# Designing a minibinder for ribosomal protein bS20

How does a small helical protein grip a surface that mixes exposed aromatic rings with positively charged side chains? Rings are usually best sheltered from water, while charges need water or a polar partner. This is the problem posed by a helical site on bS20, a protein of the bacterial small ribosomal subunit.

Target sequence: MYLKDEKMANHKQAIKRHKQSVKRRSTNRFFMSTMRTHLKRARHALTGEDKDLANDLVKNAAAYINKVASKGIIHRNKASRLVSRMSKRFNVTFEK

Starting binder, 91 residues: SRERRIRREIKRGLRRLLRLMPRSPEDEEFAEAIIALLDKDDNGDDALGFLWRQLDRNRGNPAARREIRRLLRIVARLKREHRARRRRRRQ

Predicted starting complex, target first:
Amino acid sequence: MYLKDEKMANHKQAIKRHKQSVKRRSTNRFFMSTMRTHLKRARHALTGEDKDLANDLVKNAAAYINKVASKGIIHRNKASRLVSRMSKRFNVTFEK
Amino acid sequence: SRERRIRREIKRGLRRLLRLMPRSPEDEEFAEAIIALLDKDDNGDDALGFLWRQLDRNRGNPAARREIRRLLRIVARLKREHRARRRRRRQ
Repeated sequence: MYLKDEKMANHKQAIKRHKQSVKRRSTNRFFMSTMRTHLKRARHALTGEDKDLANDLVKNAAAYINKVASKGIIHRNKASRLVSRMSKRFNVTFEK
Repeated sequence: SRERRIRREIKRGLRRLLRLMPRSPEDEEFAEAIIALLDKDDNGDDALGFLWRQLDRNRGNPAARREIRRLLRIVARLKREHRARRRRRRQ
């Protein structure tokens, strides 16, 4: 009796940990996928001629990168590097 | 409120869009995440990424593309309203 209850409790905890891990991976996958799409759109605009569109998309992507970093999904140093490189590319493209 | 009405419109549109596309568990999960974030005063940037991705993935699906473009216009309204409300709070 006592050992059976202990085994059942351990099994239930293992199932709970697995479900929480799957949810966390799904949430991280969503934010990473969304961040990559924001980056892709901003980078594409940086190869075009529309400065206002590029500025809007760069600002949106920067905000989203920092949101993803605030969730602990990417390191803040990576977020700063991504934002800095994108801002630098904007200045080279449109502010020369 | 105007923002709450706009958020409901986006949620309904996302559900319609899912019915117009081939069934995808990932797209359903992402749409659920966006719907939950809209309830938490989100500014629509999560929805933008999803909609841009779906626009690229549905080139041969005119009905889905029409709904995506409609949703992009509604999200643009949300972002304007969200920005205006934040300016009022700072004052």

All structures and effects described here come from computation, not from experiment. Each design edits the parent, meaning the best binder so far.

## 1. A33M/D46I/G49E/D56Y

Problem: Binder Ala33 (helix 2) touches target Phe30. On helix 3, Asp46 engages target Phe30, Tyr64 and Lys67, Gly49 grazes target Thr34, Thr37 and His38, and Asp56 pairs with target Lys40. What does A33M/D46I/G49E/D56Y do?

Solution: The modelled interface deteriorates sharply, and no reliable binding arrangement emerges. Lost salt bridges or crowding at position 49 could be responsible.

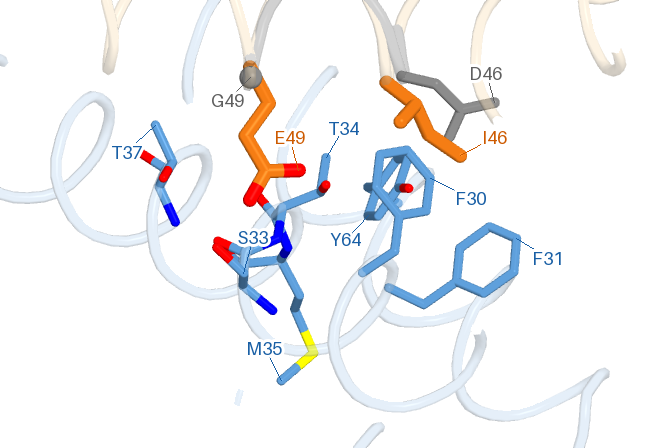
D46I/G49E overlaid on the parent's pose near target Phe30, Thr34 and Tyr64, with old side chains gray, new ones orange and target residues blue. These views use one predicted model apiece and draw its polar contacts as dashes; the text counts only contacts that most of the models share.

## 2. D45M/D46V

Problem: Binder Asp45, on helix 3, lies against target His38 and Tyr64, while its neighbour Asp46 hydrogen-bonds to that tyrosine. How does D45M/D46V fare?

Solution: It comes out far behind in the prediction, with no dependable placement. Valine cannot reproduce Asp46's polar bonds, a plausible cause.

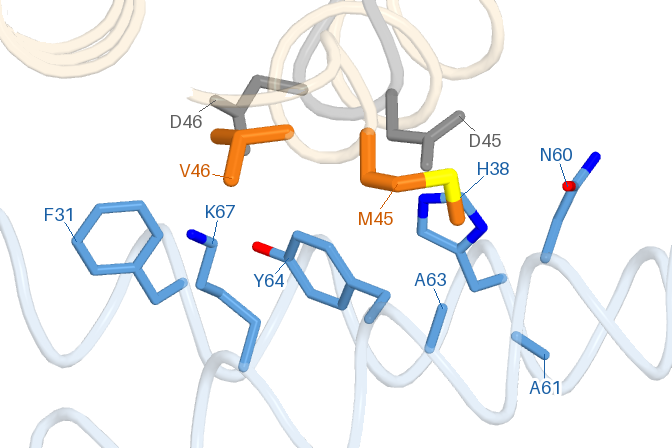
D45M/D46V beside target His38, Tyr64 and Lys67.

## 3. E29D/F30Y/D42E/D46S

Problem: On binder helix 2, Glu29 bonds to target Ser26 and Arg29, and Phe30 covers target Arg29, Phe30 and Ser33. Binder Asp42, in a loop, shares target Lys67 with Asp46. What follows from E29D/F30Y/D42E/D46S?

Solution: The set is predicted to be strongly deleterious, leaving the binder's position uncertain. Three edits are conservative, so suspicion falls on D46S.

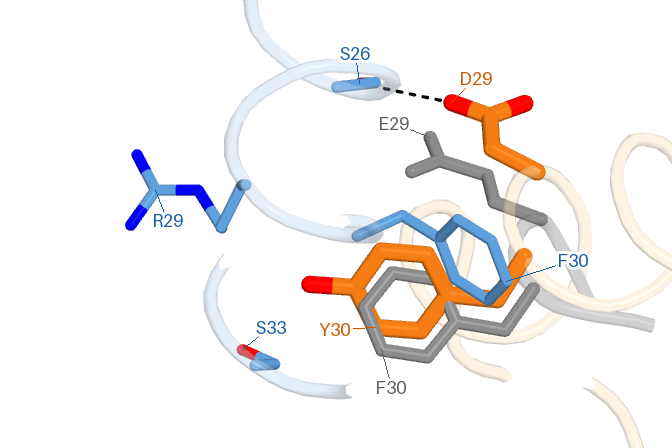
E29D/F30Y beside target Ser26, Arg29 and Phe30.

## 4. L37V/D42S

Problem: Binder Leu37 (helix 2) rests on target Phe31, and binder Asp42 pairs with target Lys67. What happens with L37V/D42S?

Solution: The pair is predicted to be neutral and is not kept. Val37 still reaches the ring, Ser42 only brushes the lysine, and binder Asp56 loses target Lys40. Those salt bridges appear dispensable here.

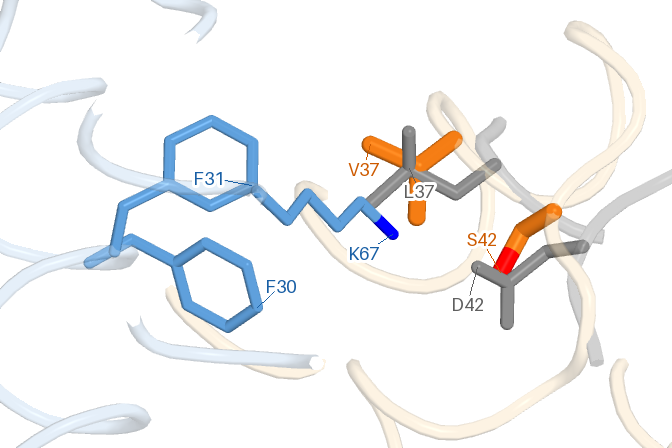
L37V/D42S with target Phe30, Phe31 and Lys67.

## 5. E29H/F30D

Problem: Binder Glu29 forms a salt bridge with target Arg29, which binder Phe30 also touches. What does E29H/F30D bring?

Solution: The modelled interface improves, and this design becomes the parent. His29 leans on target Ser26, and Asp30 on target Phe30. These contacts do not readily explain the gain.

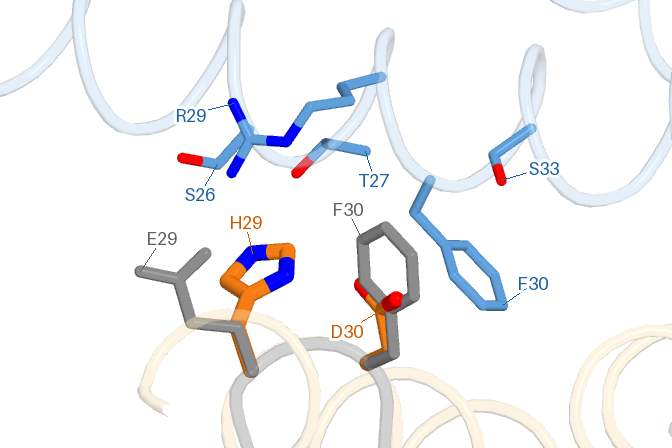
E29H/F30D facing target Ser26, Arg29 and Phe30.

## 6. A36E/D45L

Problem: Binder Ala36 (helix 2) has no consistent partner, while Asp45 hydrogen-bonds through its backbone to target His38. How does A36E/D45L compare?

Solution: It comes out ahead in the prediction, and both edits carry forward. Glu36 just grazes target Lys23. Leu45 keeps the old contacts and adds target Asn60, while binder Lys79 gains a salt bridge to target Asp56. Broader packing and the new charge pair may both help.

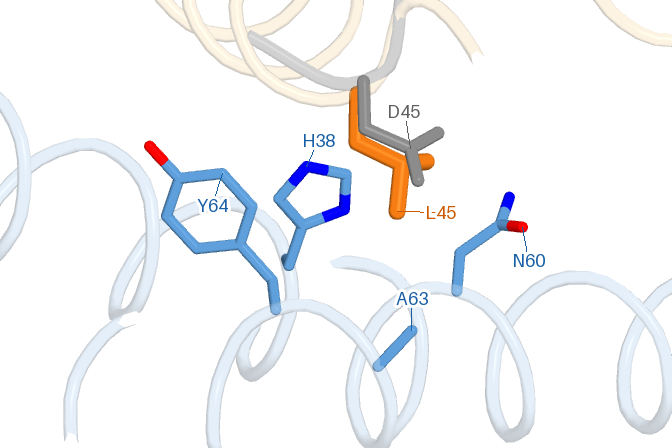
D45L among target His38, Asn60 and Tyr64.

## 7. H29Y/D30S/L45I/R53I

Problem: In this parent, His29 touches target Ser26, Asp30 pairs with target Arg29, Leu45 meets target Tyr64, and Arg53 (helix 3) hydrogen-bonds to target Ser33 and Thr34. What comes of H29Y/D30S/L45I/R53I?

Solution: The design falls far behind in the prediction. Tyr29 adds target Val22 and Ile45 keeps leucine's partners, but Ser30 and Ile53 give up their polar bonds. The added packing apparently does not compensate.

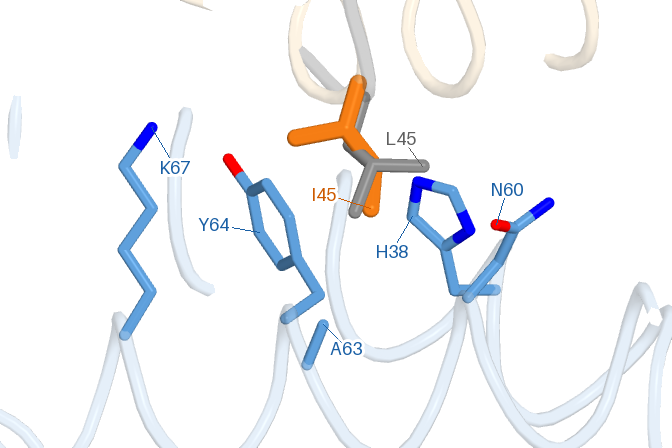
L45I against target His38, Asn60 and Tyr64.

## 8. L45F/L55M/D56E/K79I

Problem: On binder helix 3, Leu45 contacts target His38, Leu55 skims target Arg41, and Asp56 pairs with target Lys40. Lys79 (helix 4) bonds to target Asp56 and Asn60. What does L45F/L55M/D56E/K79I do?

Solution: The modelled interface deteriorates greatly. Glu56 keeps its bridge, but Met55 and Ile79 lack partners, and Phe45 shifts its packing from target His38 to Ala63. The ring may fit poorly, compounding the loss of lysine's bonds.

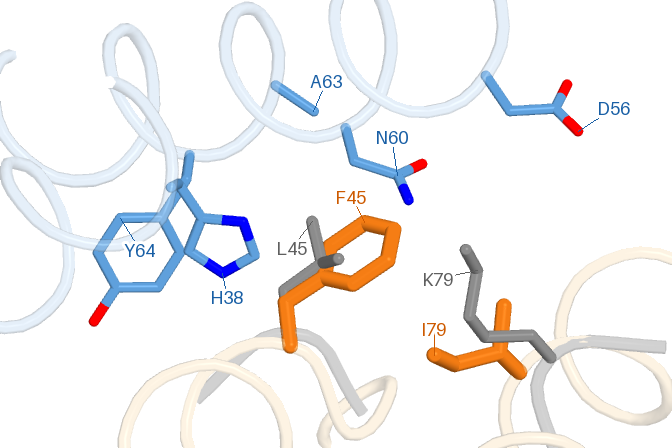
L45F/K79I near target His38, Asp56 and Asn60.

## 9. A33I/R53F

Problem: Binder Ala33 now makes no lasting contact, and Arg53 bonds to target Ser33 and Thr34. What is the effect of A33I/R53F?

Solution: It is predicted to be highly deleterious, yielding no trustworthy complex. Phenylalanine cannot make arginine's hydrogen bonds, but the cause remains unclear.

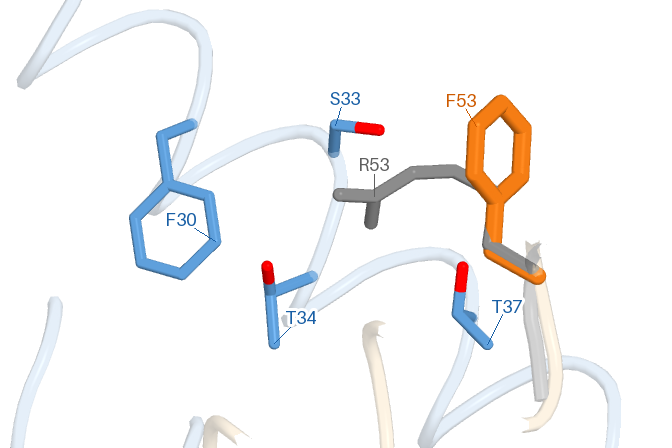
R53F overlaid on the parent's pose near target Ser33, Thr34 and Thr37.

## 10. H29E/L45D

Problem: Binder His29 touches target Ser26, and Leu45 spans target His38, Asn60 and Tyr64. What if H29E/L45D restores the starting residues?

Solution: The prediction puts it far behind. Glu29 recovers its bonds to target Ser26 and Arg29, but Asp45 misses target Asn60, and binder Lys79 loses target Asp56. Those losses may outweigh the recovery in this parent.

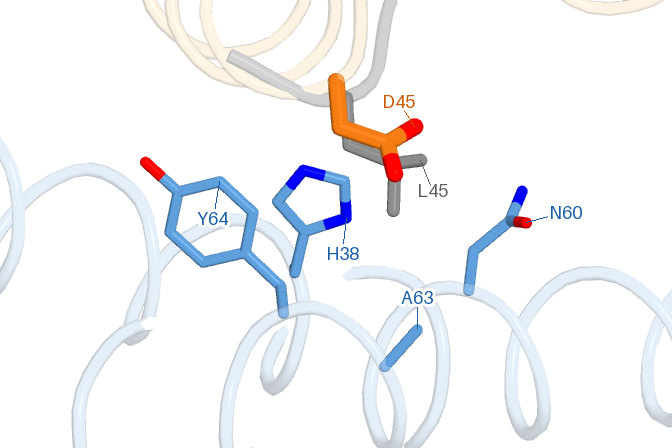
L45D beside target His38, Asn60 and Tyr64.

## 11. D27A/A33I/L48Q/R53F

Problem: Binder Asp27 and Ala33 (helix 2) lack regular partners. On helix 3, Leu48 touches target His38, and Arg53 bonds to target Ser33 and Thr34. How does D27A/A33I/L48Q/R53F fare?

Solution: The set is predicted to be beneficial and gives the new parent. Ile33 nestles against target Thr27 and Phe30, and Gln48 keeps target His38 while hydrogen-bonding to Asn60. Ala27 stays free, Phe53 makes only glancing contact, and binder Lys79 loses its salt bridge. Since A33I/R53F fares badly in design 9, D27A, L48Q or both make the difference, perhaps through glutamine's new bond.

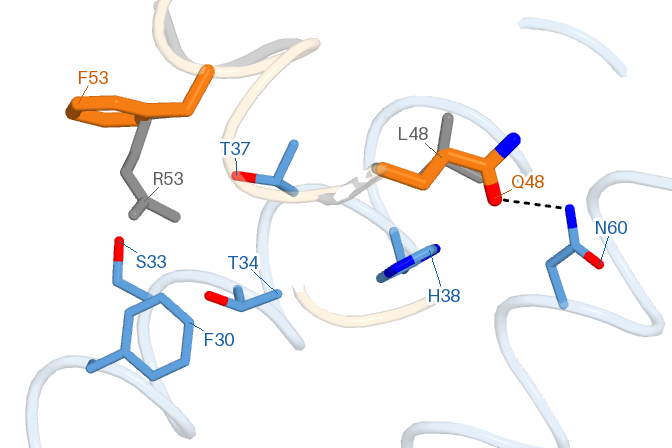
L48Q/R53F with target Ser33, Thr37, His38 and Asn60.

## 12. L45K/D56F

Problem: Binder Leu45 sits against target His38 and Tyr64, and binder Asp56 now bridges target Lys40 and Arg41. What follows from L45K/D56F?

Solution: The modelled interface deteriorates severely, with no settled docking. Adding a positive charge and removing an acid probably suits this basic surface poorly.

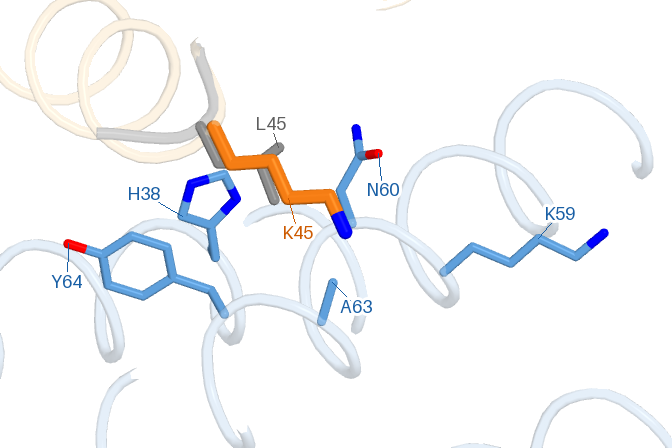
L45K overlaid on the parent's pose near target His38, Lys59 and Tyr64.

## 13. L45T/D46L

Problem: Binder Leu45 and Asp46 both touch target Tyr64, and Asp46 also pairs with target Lys67. What does L45T/D46L bring?

Solution: It comes out far behind in the prediction and cannot be placed reliably. As with earlier replacements of Asp46, losing its hydrogen bond and charge is a likely contributor.

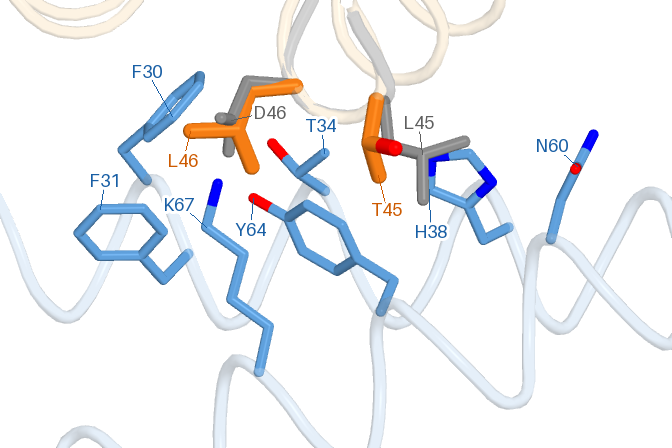
L45T/D46L overlaid on the parent's pose near target Phe30, Tyr64 and Lys67.

## 14. D30H/I33F/L45N/F53R

Problem: Binder Asp30 pairs with target Arg29, Ile33 touches target Thr27 and Phe30, Leu45 reaches target Asn60, and Phe53 skims target Ser33. How does D30H/I33F/L45N/F53R compare?

Solution: The edits are predicted to be deleterious. Phe33 adds target Phe31, and Arg53 bonds to target Ser33 and Thr34. However, binder His30 and Glu26 lose target Arg29, Asn45 and Gln48 lose target Asn60, and Leu37 leaves target Phe31. The losses seem to dominate.

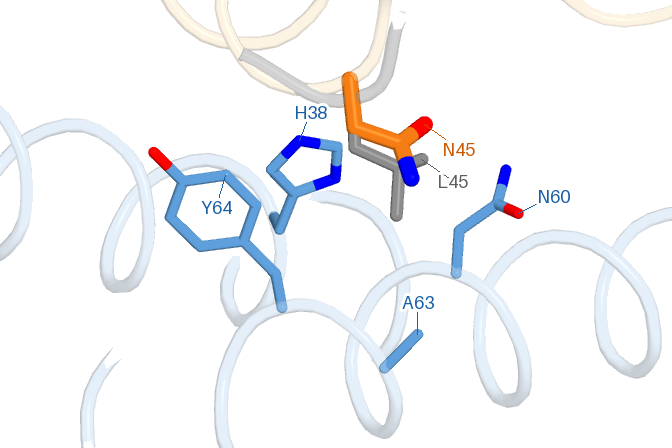
L45N among target His38, Asn60 and Tyr64.

## 15. D46V/G49H

Problem: Binder Asp46 bonds to target Tyr64 and Lys67, and Gly49 lies close to target Thr34, Thr37 and His38. What happens with D46V/G49H?

Solution: The modelled interface deteriorates drastically, and no convincing arrangement remains. Valine removes the carboxylate, and histidine may be too large for glycine's space.

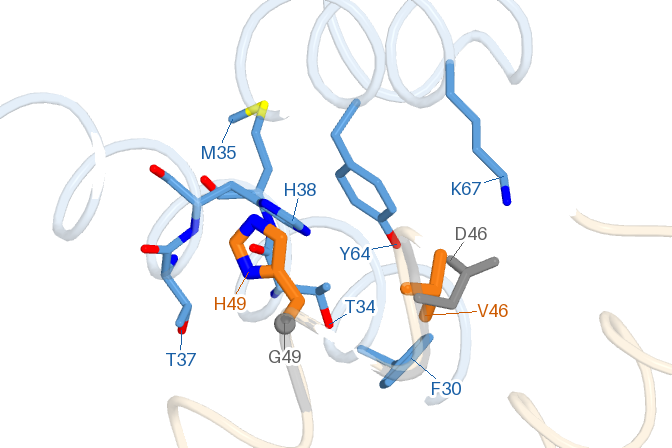
D46V/G49H overlaid on the parent's pose near target Thr34, Tyr64 and Lys67.

## 16. L45F/Q48E/K79R/R83E

Problem: Binder Leu45, Gln48 and Lys79 all contact target Asn60, while Arg83 (helix 4) has no stable partner. What comes of L45F/Q48E/K79R/R83E?

Solution: This design lands far behind in the prediction. Glu48 trades target Asn60 for a bridge to Arg41, Arg79 hardly reaches the asparagine, and Glu83 stays free. Phe45 again meets target Ala63, while binder Trp52 loses target His38 and Leu57, and binder Asp56 loses target Arg41. Disturbed packing along helix 3 may be the cost.

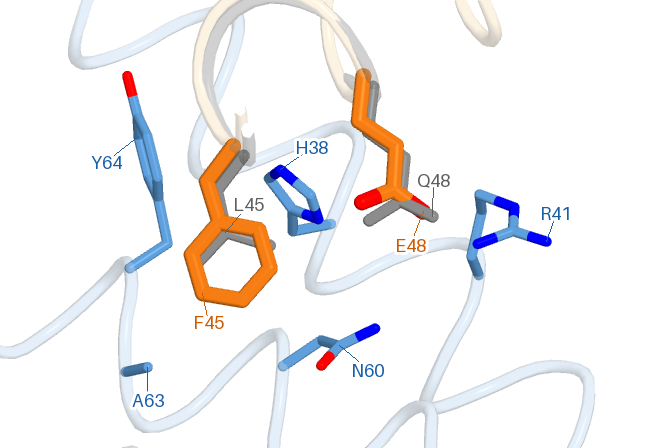
L45F/Q48E beside target His38, Arg41 and Asn60.

## 17. D30F/L45D

Problem: Binder Asp30 pairs with target Arg29, and Leu45 covers target His38, Asn60 and Tyr64. What does D30F/L45D do?

Solution: It is predicted to be neutral, so the parent stays. The new phenylalanine lies against target Arg29 and Phe30, while Asp45 retains only target Tyr64 and the backbone bond to His38. Either the ring offsets a loss, or leucine matters less in this parent.

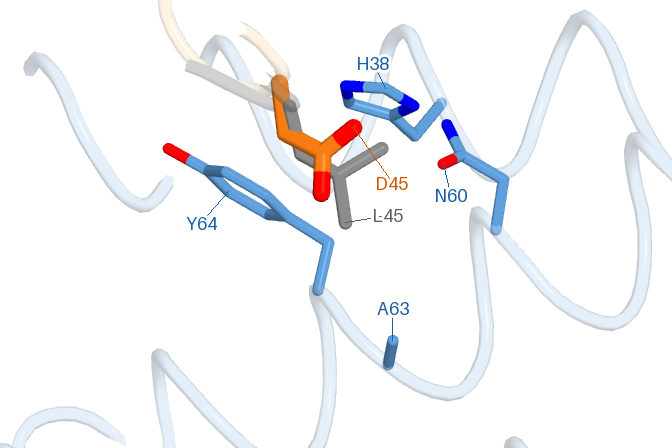
L45D near target His38, Asn60 and Tyr64.

## 18. L45R/L55V/K79Q/R83H

Problem: Binder Leu45 and Lys79 contact target Asn60, Leu55 brushes target Arg41, and Arg83 has no steady partner. How does L45R/L55V/K79Q/R83H fare?

Solution: The set is predicted to be strongly deleterious, and the binder docks differently. Arg45 ends up beside the like-charged target Arg29, with the other edited residues out of contact. Arginine may be unwelcome in leucine's former site.

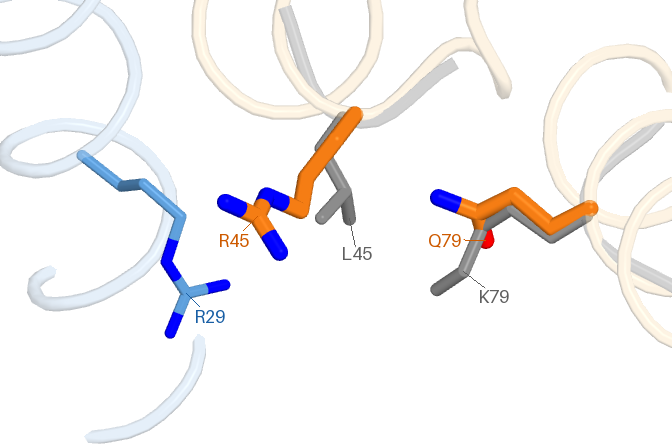
L45R/K79Q with target Arg29, the parent overlaid on the new pose.

## What this target wants

The best binder is design 11, far ahead of the start in the prediction and with a confidently modelled interface. It carries D27A/E29H/F30D/A33I/A36E/D45L/L48Q/R53F.

Final sequence: SRERRIRREIKRGLRRLLRLMPRSPEAEHDAEIIIELLDKDDNGLDAQGFLWFQLDRNRGNPAARREIRRLLRIVARLKREHRARRRRRRQ

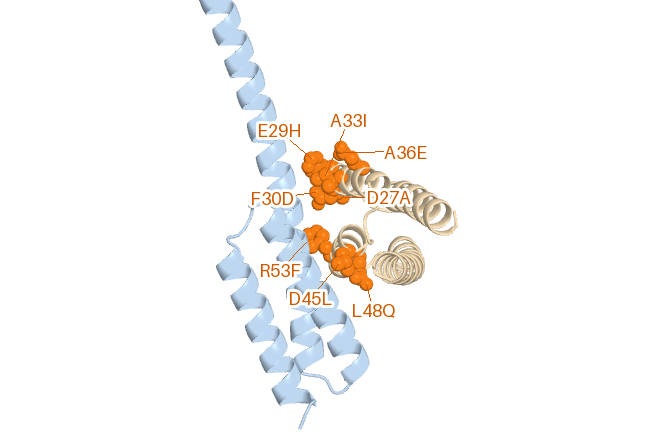
The final complex, with the target pale blue, the binder pale orange and side chains that differ from the start as orange spheres.

The predictions favor nonpolar cover for the target's rings, bordered by acids. On binder helix 2, Ile33, Ile34 and Leu37 shelter target Phe30 and Phe31. On helix 3, Leu45 and Trp52 flank target His38. Binder Glu26 and Asp30 meet target Arg29, binder Asp42 and Asp46 meet target Lys67, and binder Asp56 meets target Lys40 and Arg41. Hydrogen bonds link binder His29 to target Ser26, and binder Gln48 and Lys79 to target Asn60.

Because edits always come in groups, single-position preferences are inferences. The most consistent is for aspartate at binder position 46, where it also bonds to target Tyr64: every design replacing it loses a reliable placement. The predictions also favor keeping Gly49 and Lys79, and avoiding aromatic residues at binder position 56 and phenylalanine or positive charge at 45.